A binder for this site on a bacterial type II toxin-antitoxin system RelE/ParE family toxin had to cover a hydrophobic surface while satisfying the charged and polar groups around it. Leucine, valine and methionine side chains lay between acidic helical patches, beside a loop that offered its backbone for hydrogen bonding.

Target sequence: MQFIETELFTEDVKKLLDDDEYHKLQVFMAQHPDCGDVIQETGGLRKMRWGARGKGKRSGVRIIYFHRSQRYEIRLLLIYQKGIKDDLTLQEKAVLRMLNERW

Starting design, an 89-residue helical minibinder: MEELVREFRIRLGEIVIELLNLSESEIIASFPRHERRAGDLLEEFERRIRESGESEDVIRDGLMQVRHWHRIRIRLVKEYYERLVREAQ

Structure prediction before any mutation:
Amino acid sequence: MQFIETELFTEDVKKLLDDDEYHKLQVFMAQHPDCGDVIQETGGLRKMRWGARGKGKRSGVRIIYFHRSQRYEIRLLLIYQKGIKDDLTLQEKAVLRMLNERW
Amino acid sequence: MEELVREFRIRLGEIVIELLNLSESEIIASFPRHERRAGDLLEEFERRIRESGESEDVIRDGLMQVRHWHRIRIRLVKEYYERLVREAQ
């Protein structure tokens, strides 16, 4: 399984997960690449939750990704903390779809 | 506060969609202008949030939300833009 990160994901994963936790996330995603919920209207992007073990705050992170099963690829677009309102607007979905299709 | 953040996300989306509906050559030519417009929009909403009259905790949360959405939208589009520029070389 090949993981392809956006520059934004690369920056943010370093802030949110230590190396051991990120390795565990990658192992889990390689074994369960379709575990995330499909985000309608985005061309097949998925949202998953990871790391529900927080400390005195909304714990865990959310990951937006695309699984290209025919190419054994997972494209990691975004990672961010819970607590962000992340119900995507129609316009936000359209942007993600356009970028995902042109990638 | 929820309404301010929602309004920001809608207006930011309009800027980004306008850009992405252009041809690739037009995207290359106009991305800096759209990036500036999005930055000006963020500054406007940061002011409106600070002046909202809400508690410090609500203001801090609102600023976090608009900065998050601005960063995500602009940085993903910028990465795409940079690829277009490289491929045009």

Every complex described here was modelled, and every binding outcome was a prediction rather than a measurement.

Binder helices 1 and 3 formed the starting interface. Each step applied one or more substitutions to the incumbent, the best design up to that point.

In step 1, E14N, R33A and Q65N in the binder had a neutral influence on predicted binding. Q65 had hydrogen-bonded to the backbone of target K85, whereas the shorter asparagine only grazed target I84. Position 14 stayed at the fringe of target Q91, and position 33, on helix 2, made no lasting contact in either form. The starting design remained the incumbent.

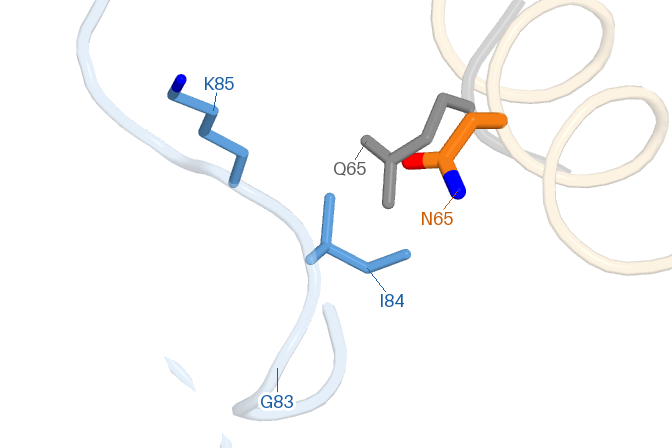
Binder Q65N beside target G83, I84 and K85, with the old side chain gray, the new one orange and target residues blue. Only one of the repeated predictions is pictured each time, with dashes for its possible hydrogen bonds; the text goes by what most predictions agree on, which may be fewer bonds.

Step 2 tested R9Y, Q65L and L76W, and the verdict was a large predicted loss. R9 had bonded to target D87 and E92, Q65 to target K85, and L76 had nestled among target T6, L8, L78 and L99. The variant could not be placed reliably, so its contacts were unknown. Lost polar bonds and crowding by tryptophan were both plausible causes.

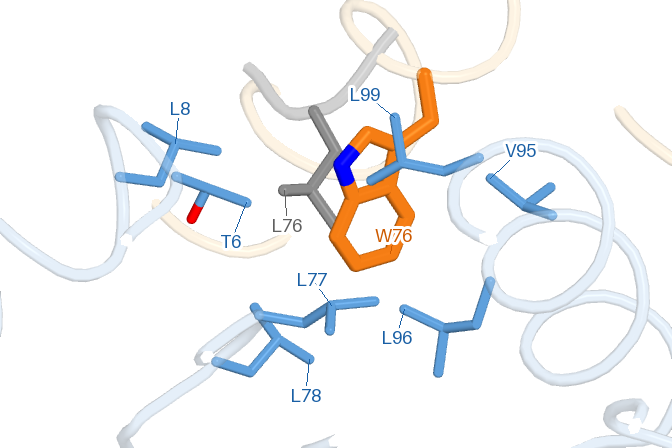
Binder L76W among target T6, L8, L77, L78, V95, L96 and L99.

In step 3, E2D, R6Y and E14K increased the binder's predicted affinity. All lay on helix 1. R6 had lacked a steady partner, but Y6 rested against target T89, as binder I10 now did too. D2 preserved the salt bridge to target K85, and K14 stayed marginal. The added packing probably helped, though no substitution was isolated. All three were carried forward.

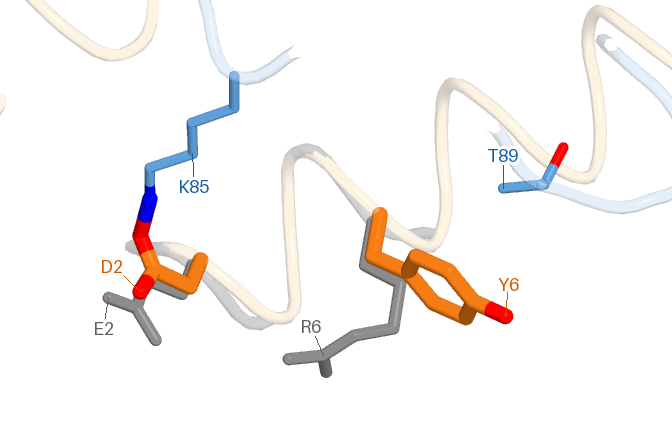
Binder E2D and R6Y with target K85 and T89.

In step 4, R9H alone, within the binding region, strongly disfavored binding in the model. Arginine had hydrogen-bonded to the backbone of target D87 and formed a salt bridge with target E92. Histidine did neither, merely brushing target T89 and Q91, and binder Y6 and I10 lost their packing on T89. Shorter and mostly uncharged, histidine apparently could not tie the target's loop and helix together.

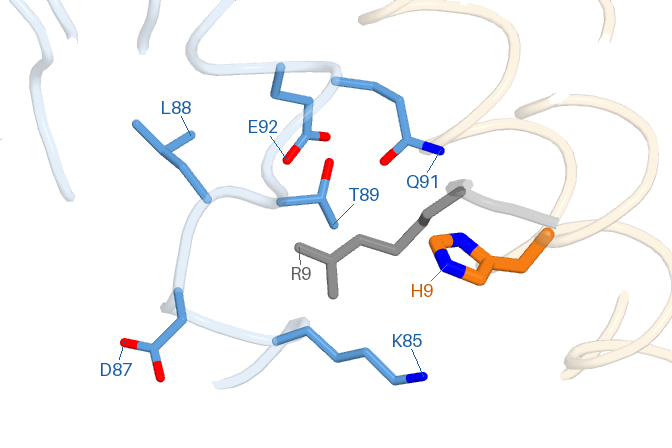
Binder R9H near target D87, T89, Q91 and E92.

Step 5 tried L20W, E79R and Y80W, for a predicted loss. W20 lay against target A94, V95 and M98, without the leucine's contacts to L99 and R102. Binder W80 likewise traded those two partners for M98. R79 removed a like-charge pairing with target E7, but also the backbone hydrogen bond and packing there. The bulky rings may have shifted the binder, although the three effects could not be separated.

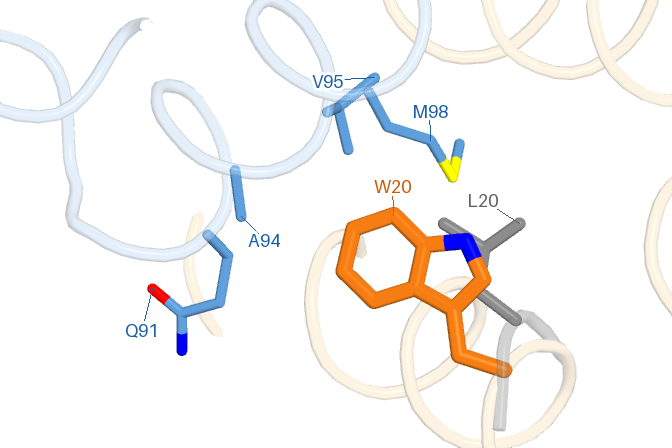
Binder L20W with target Q91, A94, V95 and M98, the old binder laid onto the new pose.

In step 6, G13S and W69Y sharply decreased the binder's computed affinity. S13 added hydrogen bonds to target Q91. On helix 3, however, W69 had pressed against target L88 and E92, and the smaller tyrosine hardly reached K85 and E92. Losing the broad indole surface was a likely cause, but adding a side chain at position 13 could also have cost something.

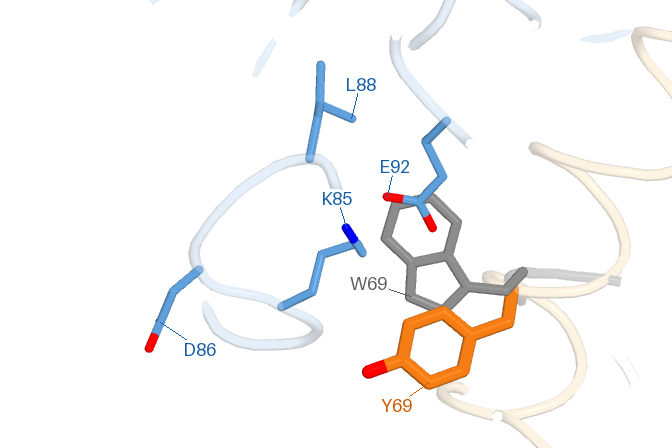
Binder W69Y beside target K85, D86, L88 and E92.

In step 7, R9L, I17V and E79D at the interface were predicted to disfavor binding heavily. L9 touched target K85 but could not replace arginine's polar bonds. V17 drew back from target Q91 and V95, while D79 kept the repulsion with target E7 and lost the hydrogen bond. Each side chain had become shorter, and the result was consistent with the earlier sensitivity of position 9.

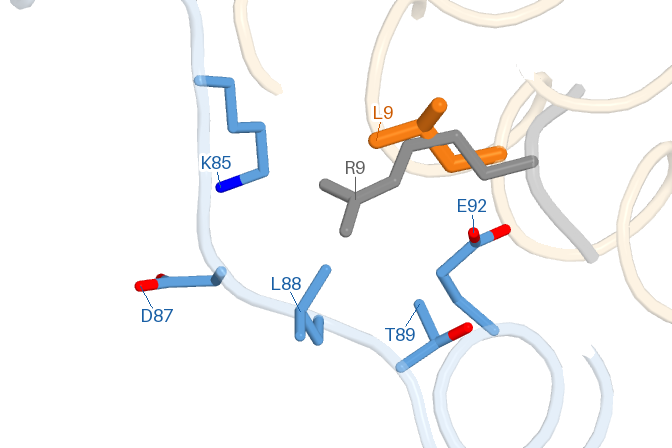
Binder R9L near target K85, D87, L88, T89 and E92.

Step 8 tested I72A alone, and the verdict was a predicted gain. Alanine kept contact with target L78 and gave up target L8. Meanwhile, binder W69 gained packing on target I84 and D86, and binder R9 gained a hydrogen bond to the backbone of target K85. Trimming the branched side chain seemed to let helix 3 settle against the loop. This variant became the incumbent.

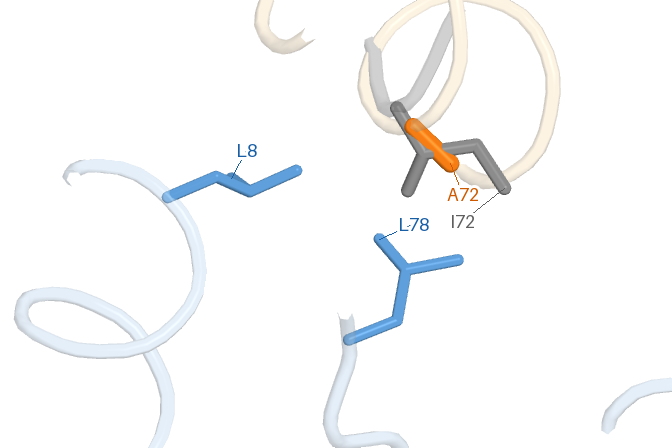
Binder I72A with target L8 and L78.

In step 9, R9P, L20F and L76Y greatly decreased the binder's expected affinity. No dependable pose emerged, so any explanation rested on chemistry. Proline could not reproduce arginine's bonds to target K85, D87 and E92, and tends to disrupt helices. The aromatic rings replaced leucines that had both touched target L99, and may not have fitted.

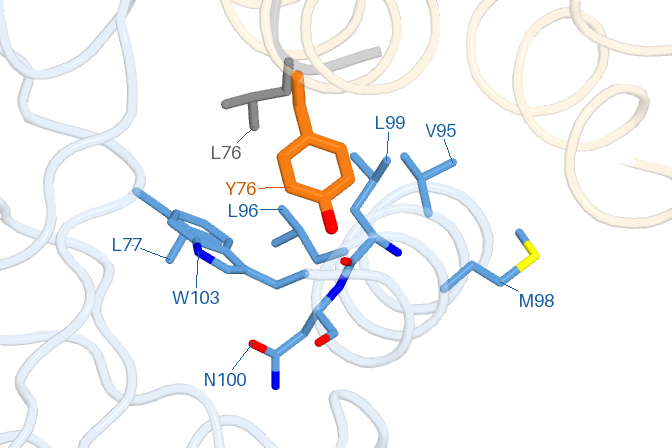
Binder L76Y near target L77, V95, L96, L99 and W103, the variant laid onto the earlier design's pose.

In step 10, V16I and H68M in the binding region had little influence on modelled binding. I16 still met target V95, and M68 lay against target Y80 and I84 just as histidine had. Binder I17 and W69 shed some packing, but both substituted positions appeared to accept another side chain covering the same surface. The incumbent stood.

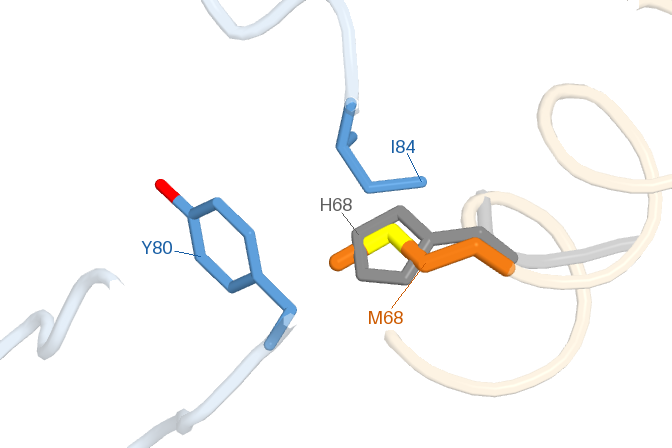
Binder H68M against target Y80 and I84.

Step 11 tried A72M and Y80D, giving a predicted loss. M72 still touched target L78. Binder D80 kept contact with target L99 and formed a salt bridge to target R102, while binder L20 lost its backbone hydrogen bond to that arginine. The new charge pair evidently did not make up for renewed bulk at position 72, the missing aromatic ring, or both.

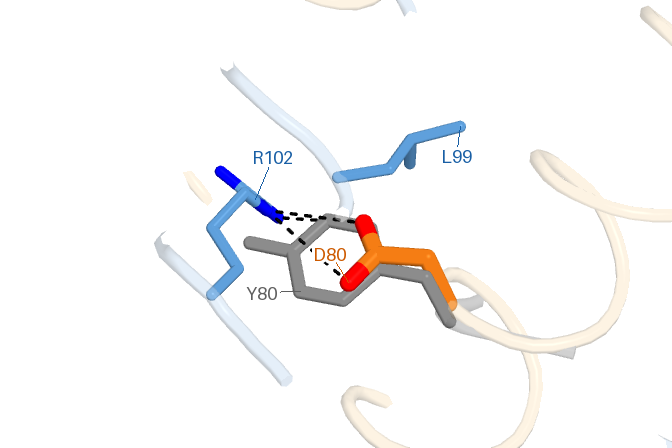
Binder Y80D with target L99 and R102.

In step 12, E43A left the binder's predicted affinity essentially unaltered. This helix 2 position had no stable contact with the target as either glutamate or alanine, which presumably explained why removing its charge mattered so little. The substitution was not kept.

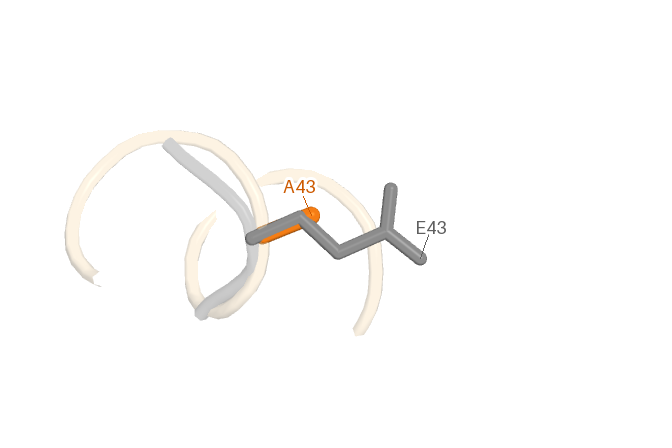
Binder E43A, with no target residue close enough to be drawn.

In step 13, R9K and H68W at the interface were neutral for predicted binding. Lysine retained the hydrogen bonds to the backbone of target K85 and D87 and the salt bridge with target E92. This suggested that position 9 needed a long, positively charged side chain, which tyrosine, histidine, leucine and proline had not supplied. W68 kept histidine's partners, target Y80 and I84. The incumbent was unchanged.

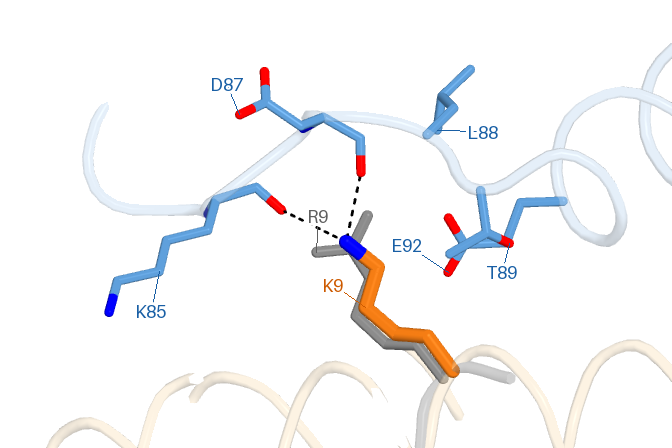
Binder R9K near target K85, D87, L88, T89 and E92.

Step 14 tested I10Q, I17T and R71K, and the computed verdict was neutral. The polar replacements on helix 1 loosened packing along target T89, Q91, V95 and M98. K71 kept the salt bridge to target D12 but not to E11, and binder K14 gained a backbone hydrogen bond to Q91. The contacts did not explain why the losses cost so little. None of the substitutions was retained.

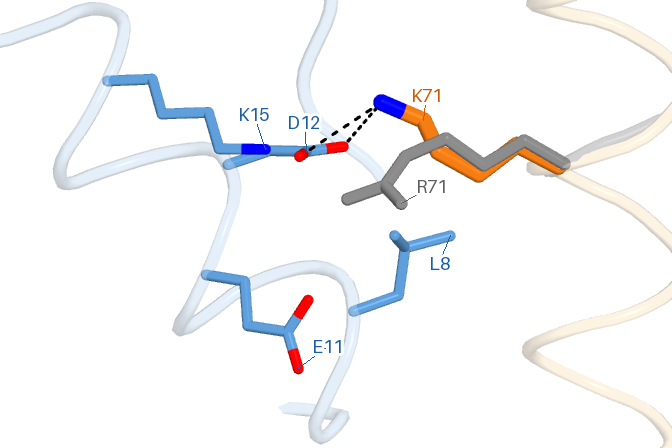
Binder R71K with target L8, E11, D12 and K15.

In step 15, K14S, I27Q and L76F markedly decreased the binder's predicted affinity. F76 left the leucine's place among target T6, L8, L78 and L99 and met M98 instead. S14 now reached target E7, and Q27 target E92. Such different partners implied that the whole binder had repositioned, perhaps because an aromatic ring did not fit at position 76.

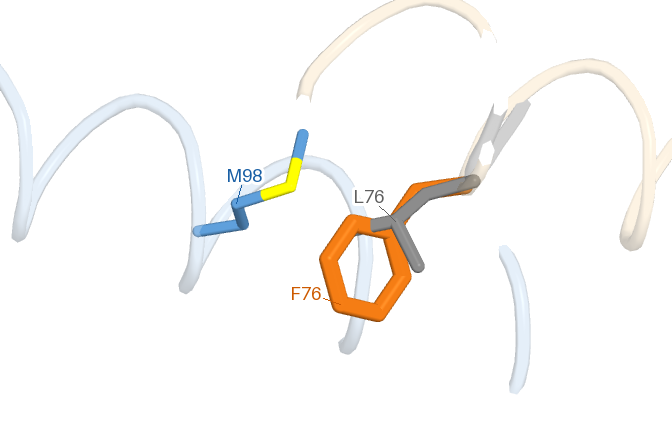
Binder L76F with target M98, the old binder laid onto the new pose.

In step 16, K14E and R73L in the binder favored predicted binding. E14 restored the starting residue and still only skimmed target Q91. R73 had lain against target E92, V95 and L96, whereas leucine made only glancing contact with E92 and V95. Binder I17 gained packing on target A94, and binder W69 a hydrogen bond to the backbone of target K85. A smaller, uncharged residue at 73 may have let its neighbors seat better, though neither substitution was tested alone. Both were kept.

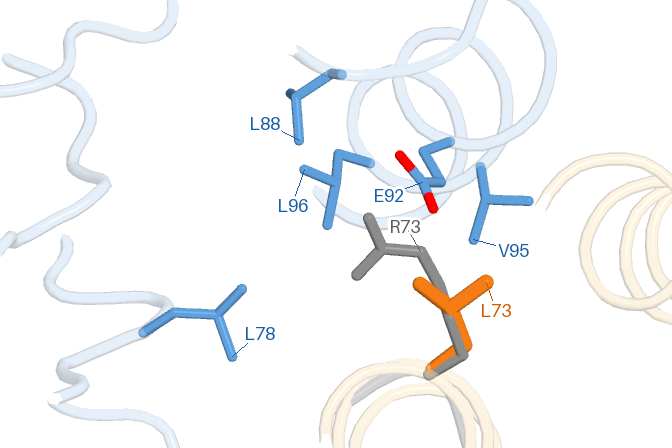
Binder R73L near target L78, L88, E92, V95 and L96.

That variant was the best overall. It differed from the start by E2D, R6Y, I72A and R73L, was predicted to bind far better, and had a confidently modelled interface.

Final design: MDELVYEFRIRLGEIVIELLNLSESEIIASFPRHERRAGDLLEEFERRIRESGESEDVIRDGLMQVRHWHRALIRLVKEYYERLVREAQ

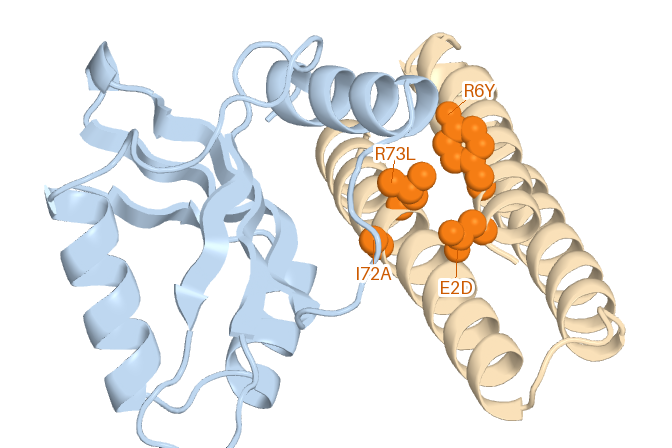
The whole final complex, with the target pale blue, the binder pale orange and side chains that differ from the start as orange spheres.

Taken together, the predictions favored a long cation, arginine or lysine, at binder position 9, linking the target's loop backbone to its E92. They also favored leucine at 76 against the hydrophobic surface and tryptophan at 69 beside the loop, although those two were only altered alongside other positions. Alanine suited position 72 better than isoleucine, and tyrosine at 6 and leucine at 73 belonged to improved combinations. Binder L20, E79 and Y80 seemed worth preserving, again on evidence from grouped substitutions. Positions 16 and 68 tolerated other packing side chains, 71 accepted lysine, and 33 and 43 mattered little. The predictions argued against short or uncharged residues at 9 and, less directly, against aromatic rings at 20 or 76, a smaller ring at 69 and added bulk at 72.